# Designing a minibinder against an IS200-like transposase domain

The target is a bacterial protein containing a transposase IS200-like domain. The site of interest is a lysine-rich helical stretch and the loop that follows it, a surface that mixes positive charge with nonpolar patches and exposed backbone.

The target sequence: MIETYKTYSHTPPHLYRPGAKYFITASTFRKKKLFDDKAKEKLFSSLLKSCKNNGWELEDWVILDNHYHMMLTAPQDKMNLSKFIAEYHKFTAIFIKKNNPEAISLPRIFDNYWDACISYEKSYYARLNYIYYNPVKHGCTQKAEDYIWGSLYTRYRDNKVYIERLRKEFPFDKIDIEDDY

The starting design, a 71-residue minibinder: MEYTEEELRIIVLEYIGDFIDKNGKENASFEDYLKFMEENGLEDFVEELKKDPKATKEFEKLFKEALKEYK

The two are predicted to dock like this:
Amino acid sequence: MIETYKTYSHTPPHLYRPGAKYFITASTFRKKKLFDDKAKEKLFSSLLKSCKNNGWELEDWVILDNHYHMMLTAPQDKMNLSKFIAEYHKFTAIFIKKNNPEAISLPRIFDNYWDACISYEKSYYARLNYIYYNPVKHGCTQKAEDYIWGSLYTRYRDNKVYIERLRKEFPFDKIDIEDDY
Amino acid sequence: MEYTEEELRIIVLEYIGDFIDKNGKENASFEDYLKFMEENGLEDFVEELKKDPKATKEFEKLFKEALKEYK
């Protein structure tokens, strides 16, 4: 019951700010592990295409087997968050249903998504750390920089000073993340 | 571009649950479903669909089947 209305009631249009930072969380239907390697590739390429089409800039991301977290910069001149997300979710859902036998019988691929507009520097960096360490939290890897399906690996895996400083200065264990498990 | 019947079915199923949660199953119409999709970021898909009467008829059929089978 409370689960269904979190998606809509916690994303009011009046909090949308052009150029602002948005933290996005989404999960698969009932948290099923539907994002195999090919699905992660499709999700990421669809995301990049939707960013280009809708004016969003992808800053940081991580894609796990049943959910993802992303930090994005909203476009300056448009209120199109739902269009942006729906676009890459649609193409990814089609791909997964066509290529994953376990997905064929499911009613849908994606459950709800959650967004948060980030106004404060401390909250922003704490959420970056949450993105980076989410694979460790979920037992996918022992070292955050070893998880290949995210921006930490892609951009910063060899920058120990950045990794250690960010973790130390911006703890993330007390931030309120929607759909955190 | 063009969607196969299988792809149209996948799309119907992806969004029908949220539509029913918001609209209720009673008095749910195809027109209300298309409006729901437009309001939830799929306006380009709906526009493309409406340009193809054959695809629209197939999508309506798939919606009615999915609605009947829901729950």

All structures and binding effects described here are computed predictions, not laboratory measurements. Each step makes one mutation in the template, the best binder so far, and is compared with it.

At the start, the binder's Tyr3, Glu7, Ile10 and Ile11 gather around the target's Ile94. Farther along binder helix 1, Glu14 and Asp18 meet the target loop, while Leu42, Glu43 and Asp44 of helix 3 face the target's Lys83 and Ala86.

## Along helix 1

With glutamine in place of Asp21, the design ranks higher and becomes the template. Neither side chain keeps a steady contact with the target, so the interface does not explain the gain from removing this negative charge.

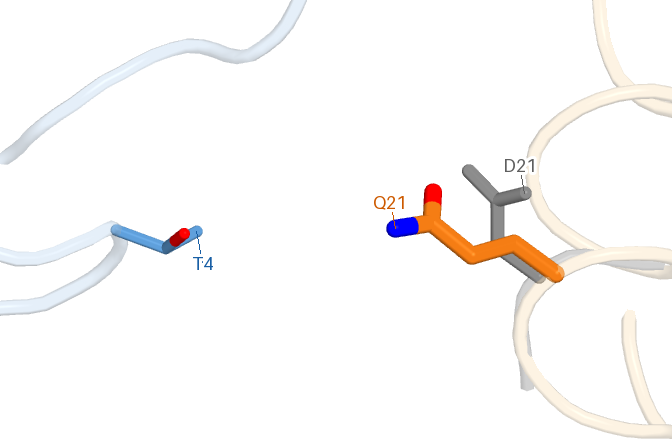
Glutamine (orange) in place of the binder's Asp21 (gray), with the target's Thr4 in blue. Throughout, dashed lines are the polar contacts of just the one model drawn; some don't hold up in repeat predictions, and the text doesn't count them.

Phenylalanine in place of Tyr15 scores far below the template and is dropped. Either ring only grazes the target's Ala86 and Lys90. Elsewhere, the binder's Asp18 loses its salt bridge to target Arg108, while binder Glu7 gains packing against target Lys98. Removing the hydroxyl may therefore act indirectly, by shifting how helix 1 sits.

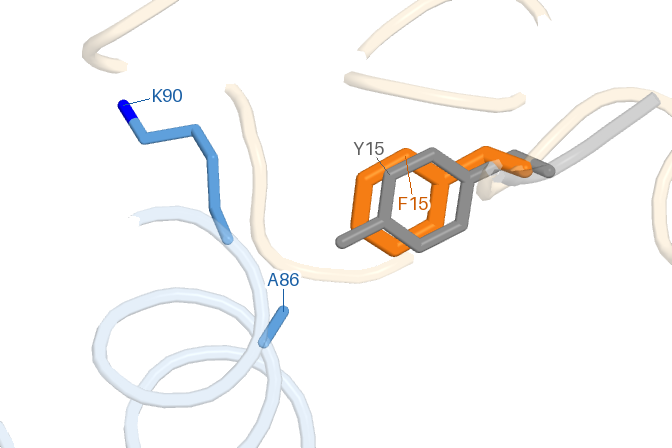
Phenylalanine in place of Tyr15, beside the target's Ala86 and Lys90.

Glutamine in place of Leu13 is predicted to improve binding, and it joins Gln21 in the template. The leucine merely brushes the target's Lys97, Pro107 and Arg108, whereas glutamine forms a hydrogen bond to Lys97. An amide oxygen is a natural partner for a lysine's charged tip, which probably accounts for the gain.

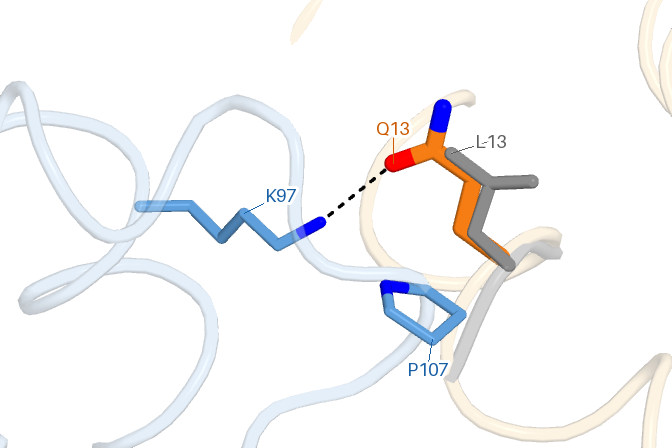
Glutamine in place of Leu13, with the target's Lys97 and Pro107.

Tyrosine in place of Glu14 gives a far poorer predicted binder, so the glutamate stays. It lies against the target's Ala93, Arg108 and Ile109 and hydrogen-bonds to the backbone of Ile109 and Phe110. With tyrosine, the binder cannot be placed reliably on the target. A carboxylate is well suited to accepting hydrogen bonds from backbone NH groups, and a neutral ring is unlikely to reproduce that arrangement.

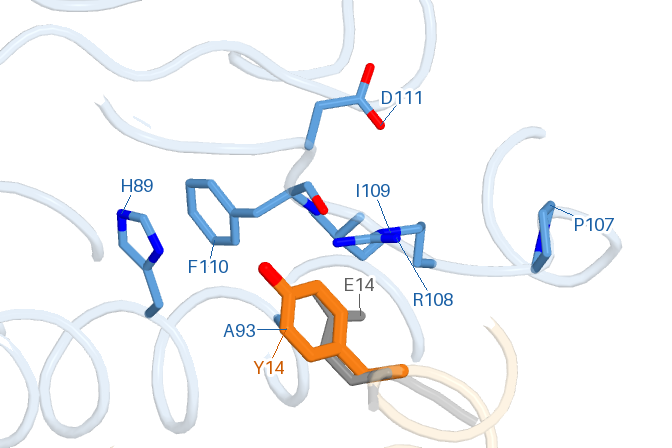
Tyrosine in place of Glu14, laid onto the template's pose near the target's Ala93, Arg108, Ile109 and Phe110.

Near the start of the helix, tyrosine in place of Glu7 ranks far lower and is set aside. The glutamate rests on the target's Ile94 and forms a salt bridge with its Lys98; the variant's position on the target is uncertain. A ring could in principle cover an isoleucine, but it cannot replace the charge pairing, which may be the costlier loss.

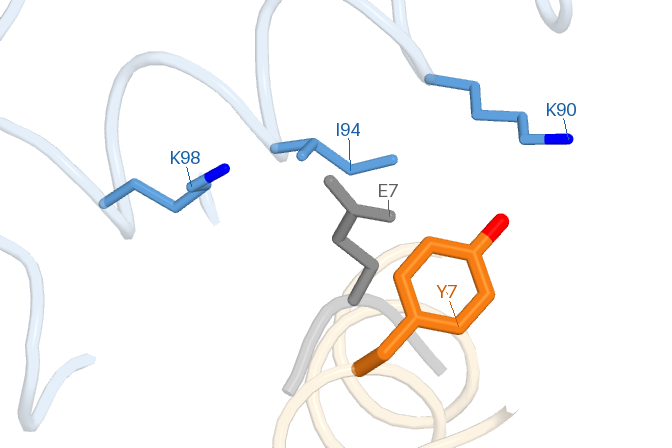
Tyrosine in place of Glu7, with the target's Lys90, Ile94 and Lys98.

Phenylalanine in place of Ile16 scores above the template and is carried forward with Gln13 and Gln21. Neither residue has a lasting contact with the target. The larger ring might improve packing within the binder, but the contacts leave the cause open.

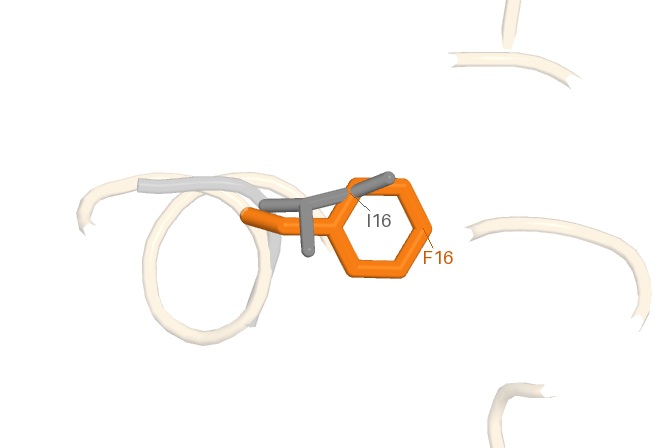
Phenylalanine in place of Ile16, with no target residue near enough to draw.

## Facing the target loop

Tryptophan in place of Glu14 is far inferior by the score and is not kept. The glutamate's hold on the loop backbone gives way to a complex with no dependable arrangement. Tryptophan is much bulkier, and its ring NH donates a hydrogen bond where the loop appears to need an acceptor.

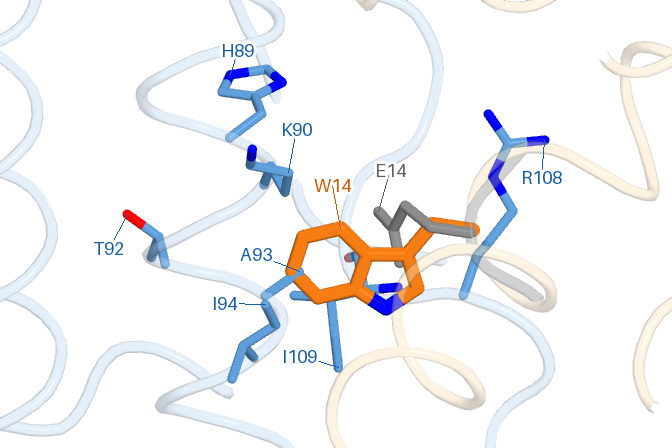
Tryptophan in place of Glu14, laid onto the template's pose among the target's His89, Ala93, Arg108 and Ile109.

Methionine in place of Glu14 also ranks far lower, leaving the template unchanged. Again no clear binding mode emerges. Methionine is flexible and close to glutamate in size, so bulk alone is a poor explanation, and the missing carboxylate is the likelier one.

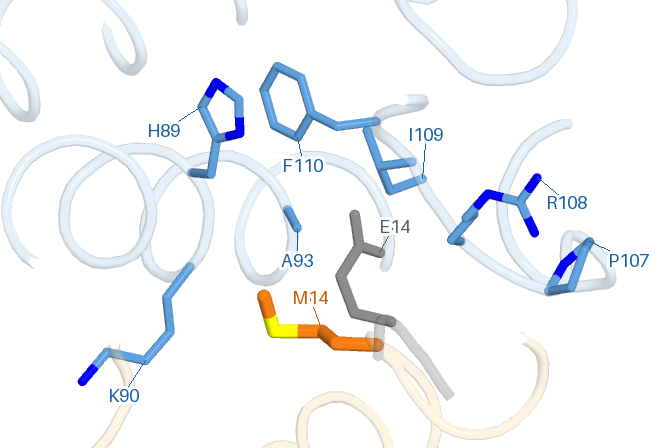
Methionine in place of Glu14, with the target's Ala93 and loop residues Pro107 to Phe110.

## Around the target's helical face

On binder helix 3, tyrosine in place of Asp44 is predicted to impair binding severely and is discarded. The aspartate forms a salt bridge with the target's Lys83, while the variant has no trustworthy placement. This suggests that the charge pair helps position helix 3 at its end of the site.

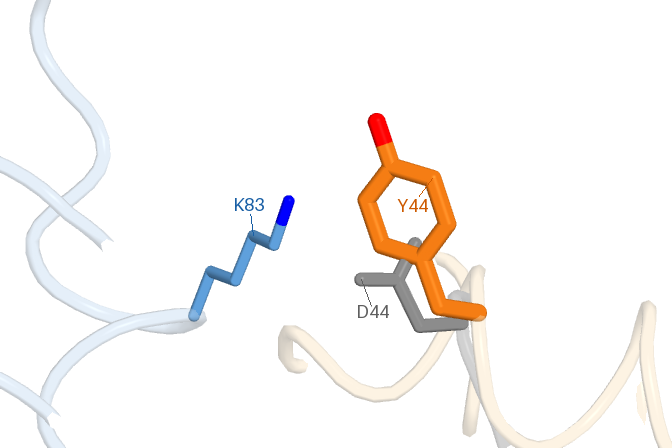
Tyrosine in place of Asp44, laid onto the template's pose beside the target's Lys83.

Glycine in place of Glu6 scores far below the template, which keeps its glutamate. Only a glancing contact with the target's Lys98 disappears, seemingly too little for so large a drop. Glycine tends to destabilize helices, and the mutation also removes a negative charge near a positive surface. Either could contribute.

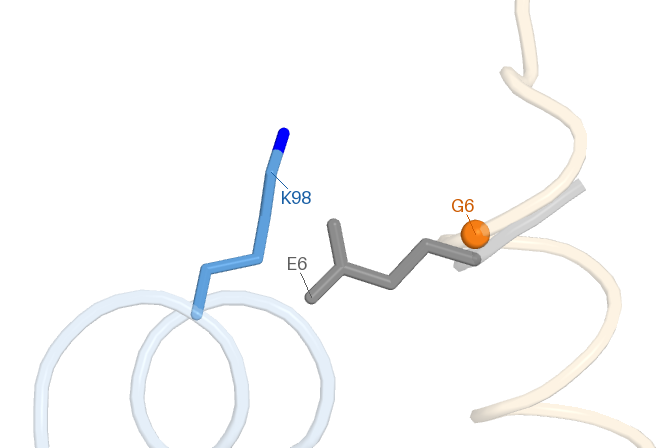
Glycine in place of Glu6, near the target's Lys98.

Histidine in place of Phe45, on helix 3, makes a poorer predicted binder and is not adopted. Both rings only skim the target's Lys90, so the contacts do not account for the difference. A smaller, more polar ring may fit less well against the binder's own nonpolar residues.

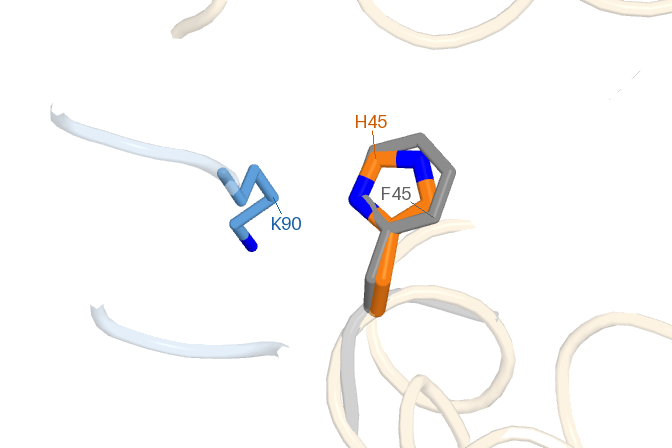
Histidine in place of Phe45, with the target's Lys90.

With tyrosine in place of Ile11, the design ranks far lower, and isoleucine is retained. From helix 1, it nestles against the target's Lys90 and Ile94, a good match for nonpolar carbons, including those of the lysine's long stem. The variant cannot be docked with confidence, perhaps because the longer ring crowds this patch.

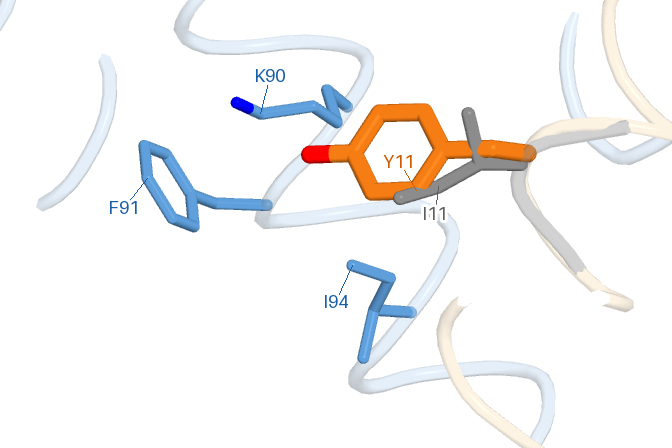
Tyrosine in place of Ile11, laid onto the template's pose by the target's Lys90, Phe91 and Ile94.

Tryptophan in place of Glu6 is far inferior by the score and is dropped. The glutamate sits at the fringe of the interface by the target's Lys98, yet replacing it leaves the whole pose in doubt. Since tiny glycine and bulky tryptophan both fare badly, their shared loss of negative charge is a plausible cause, though no salt bridge is seen here.

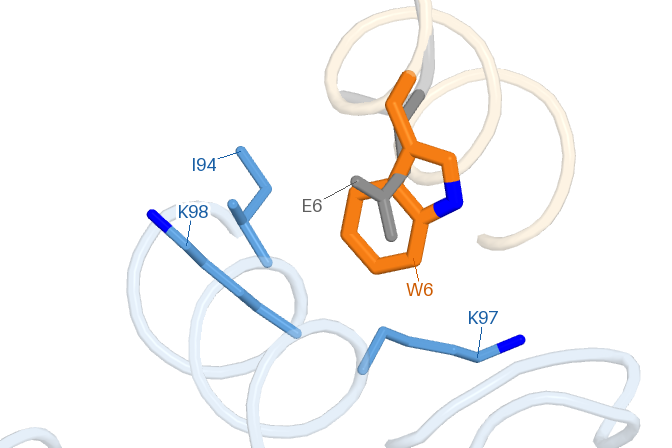
Tryptophan in place of Glu6, with the target's Ile94, Lys97 and Lys98.

In the loop before helix 1, leucine in place of Tyr3 is predicted to impair binding, so tyrosine remains. It hydrogen-bonds to the target's Lys90 and leans on its Ile94, and leucine sustains neither contact. The shorter side chain has no hydroxyl and probably lacks the reach as well.

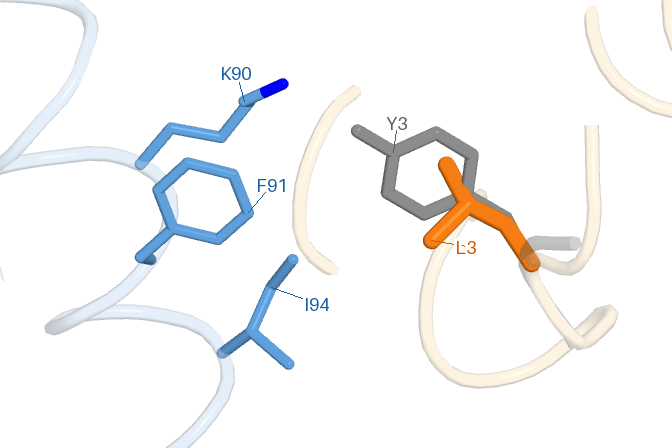
Leucine in place of Tyr3, with the target's Lys90, Phe91 and Ile94.

## Between the target helix and loop

Serine in place of Glu14 scores far below the template and is rejected. The modelled complex, in which glutamate bonds to the target's Ile109 and Phe110, becomes unreliable. Serine can form hydrogen bonds, but it is uncharged and probably too short to span the gap.

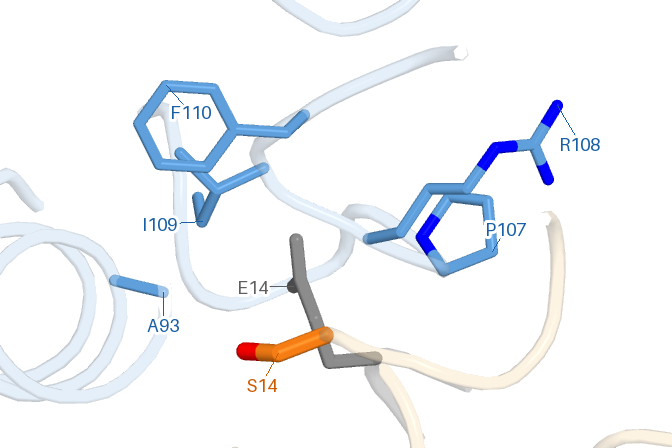
Serine in place of Glu14, with the target's Ala93, Arg108, Ile109 and Phe110.

Isoleucine in place of Glu14 likewise gives a far poorer predicted binder, with no well-defined pose, and the template stands. A nonpolar side chain might suit the target's Ala93 and Ile109, but it offers the loop backbone no partner. Aromatic, flexible, small and branched replacements all rank far lower, which points to the carboxylate as the feature that matters.

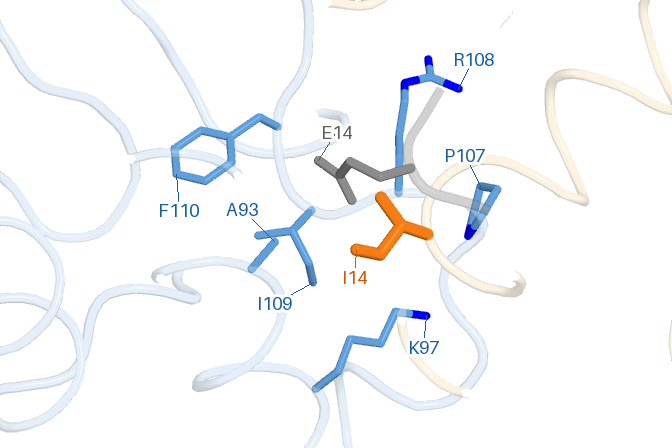
Isoleucine in place of Glu14, with the target's Ala93, Lys97 and loop residues Pro107 to Phe110.

## The whole interface

The best design carries glutamine in place of Leu13, phenylalanine in place of Ile16 and glutamine in place of Asp21. It ranks far higher than the start, and its interface is predicted with confidence.

Its sequence: MEYTEEELRIIVQEYFGDFIQKNGKENASFEDYLKFMEENGLEDFVEELKKDPKATKEFEKLFKEALKEYK

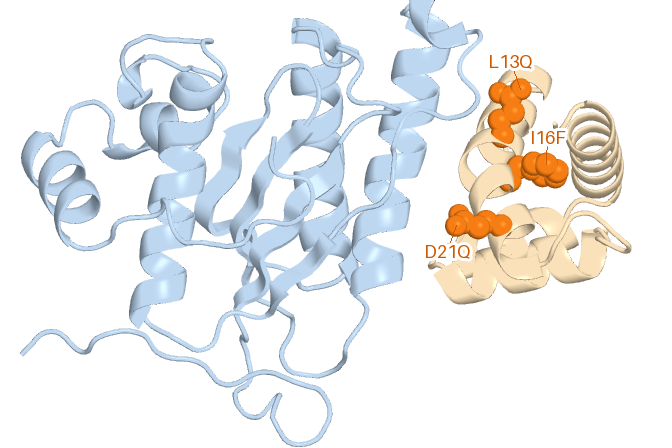
The final complex, with the target in pale blue, the binder in pale orange and the mutated side chains as orange spheres.

The predictions favor a binder that presents acidic side chains to this positive site. Glu14 engages the target's loop backbone, while the binder's Glu7, Asp18 and Asp44 pair with the target's Lys98, Arg108 and Lys83, respectively. Around the target's Ile94, they favor compact nonpolar packing from binder Ile11, alongside the unvaried Ile10. Polar groups with enough reach, on binder Tyr3 and Gln13, supply hydrogen bonds to the target's Lys90 and Lys97.

Binder positions with little or no target contact also count: Glu6, Tyr15, Phe16, Gln21 and Phe45 are each preferred to the alternatives tried, for less certain reasons. The predictions weigh against enlarging Ile11 to tyrosine, shortening Tyr3 to leucine, trading interface acids for aromatic rings and, most consistently, giving up the carboxylate of Glu14.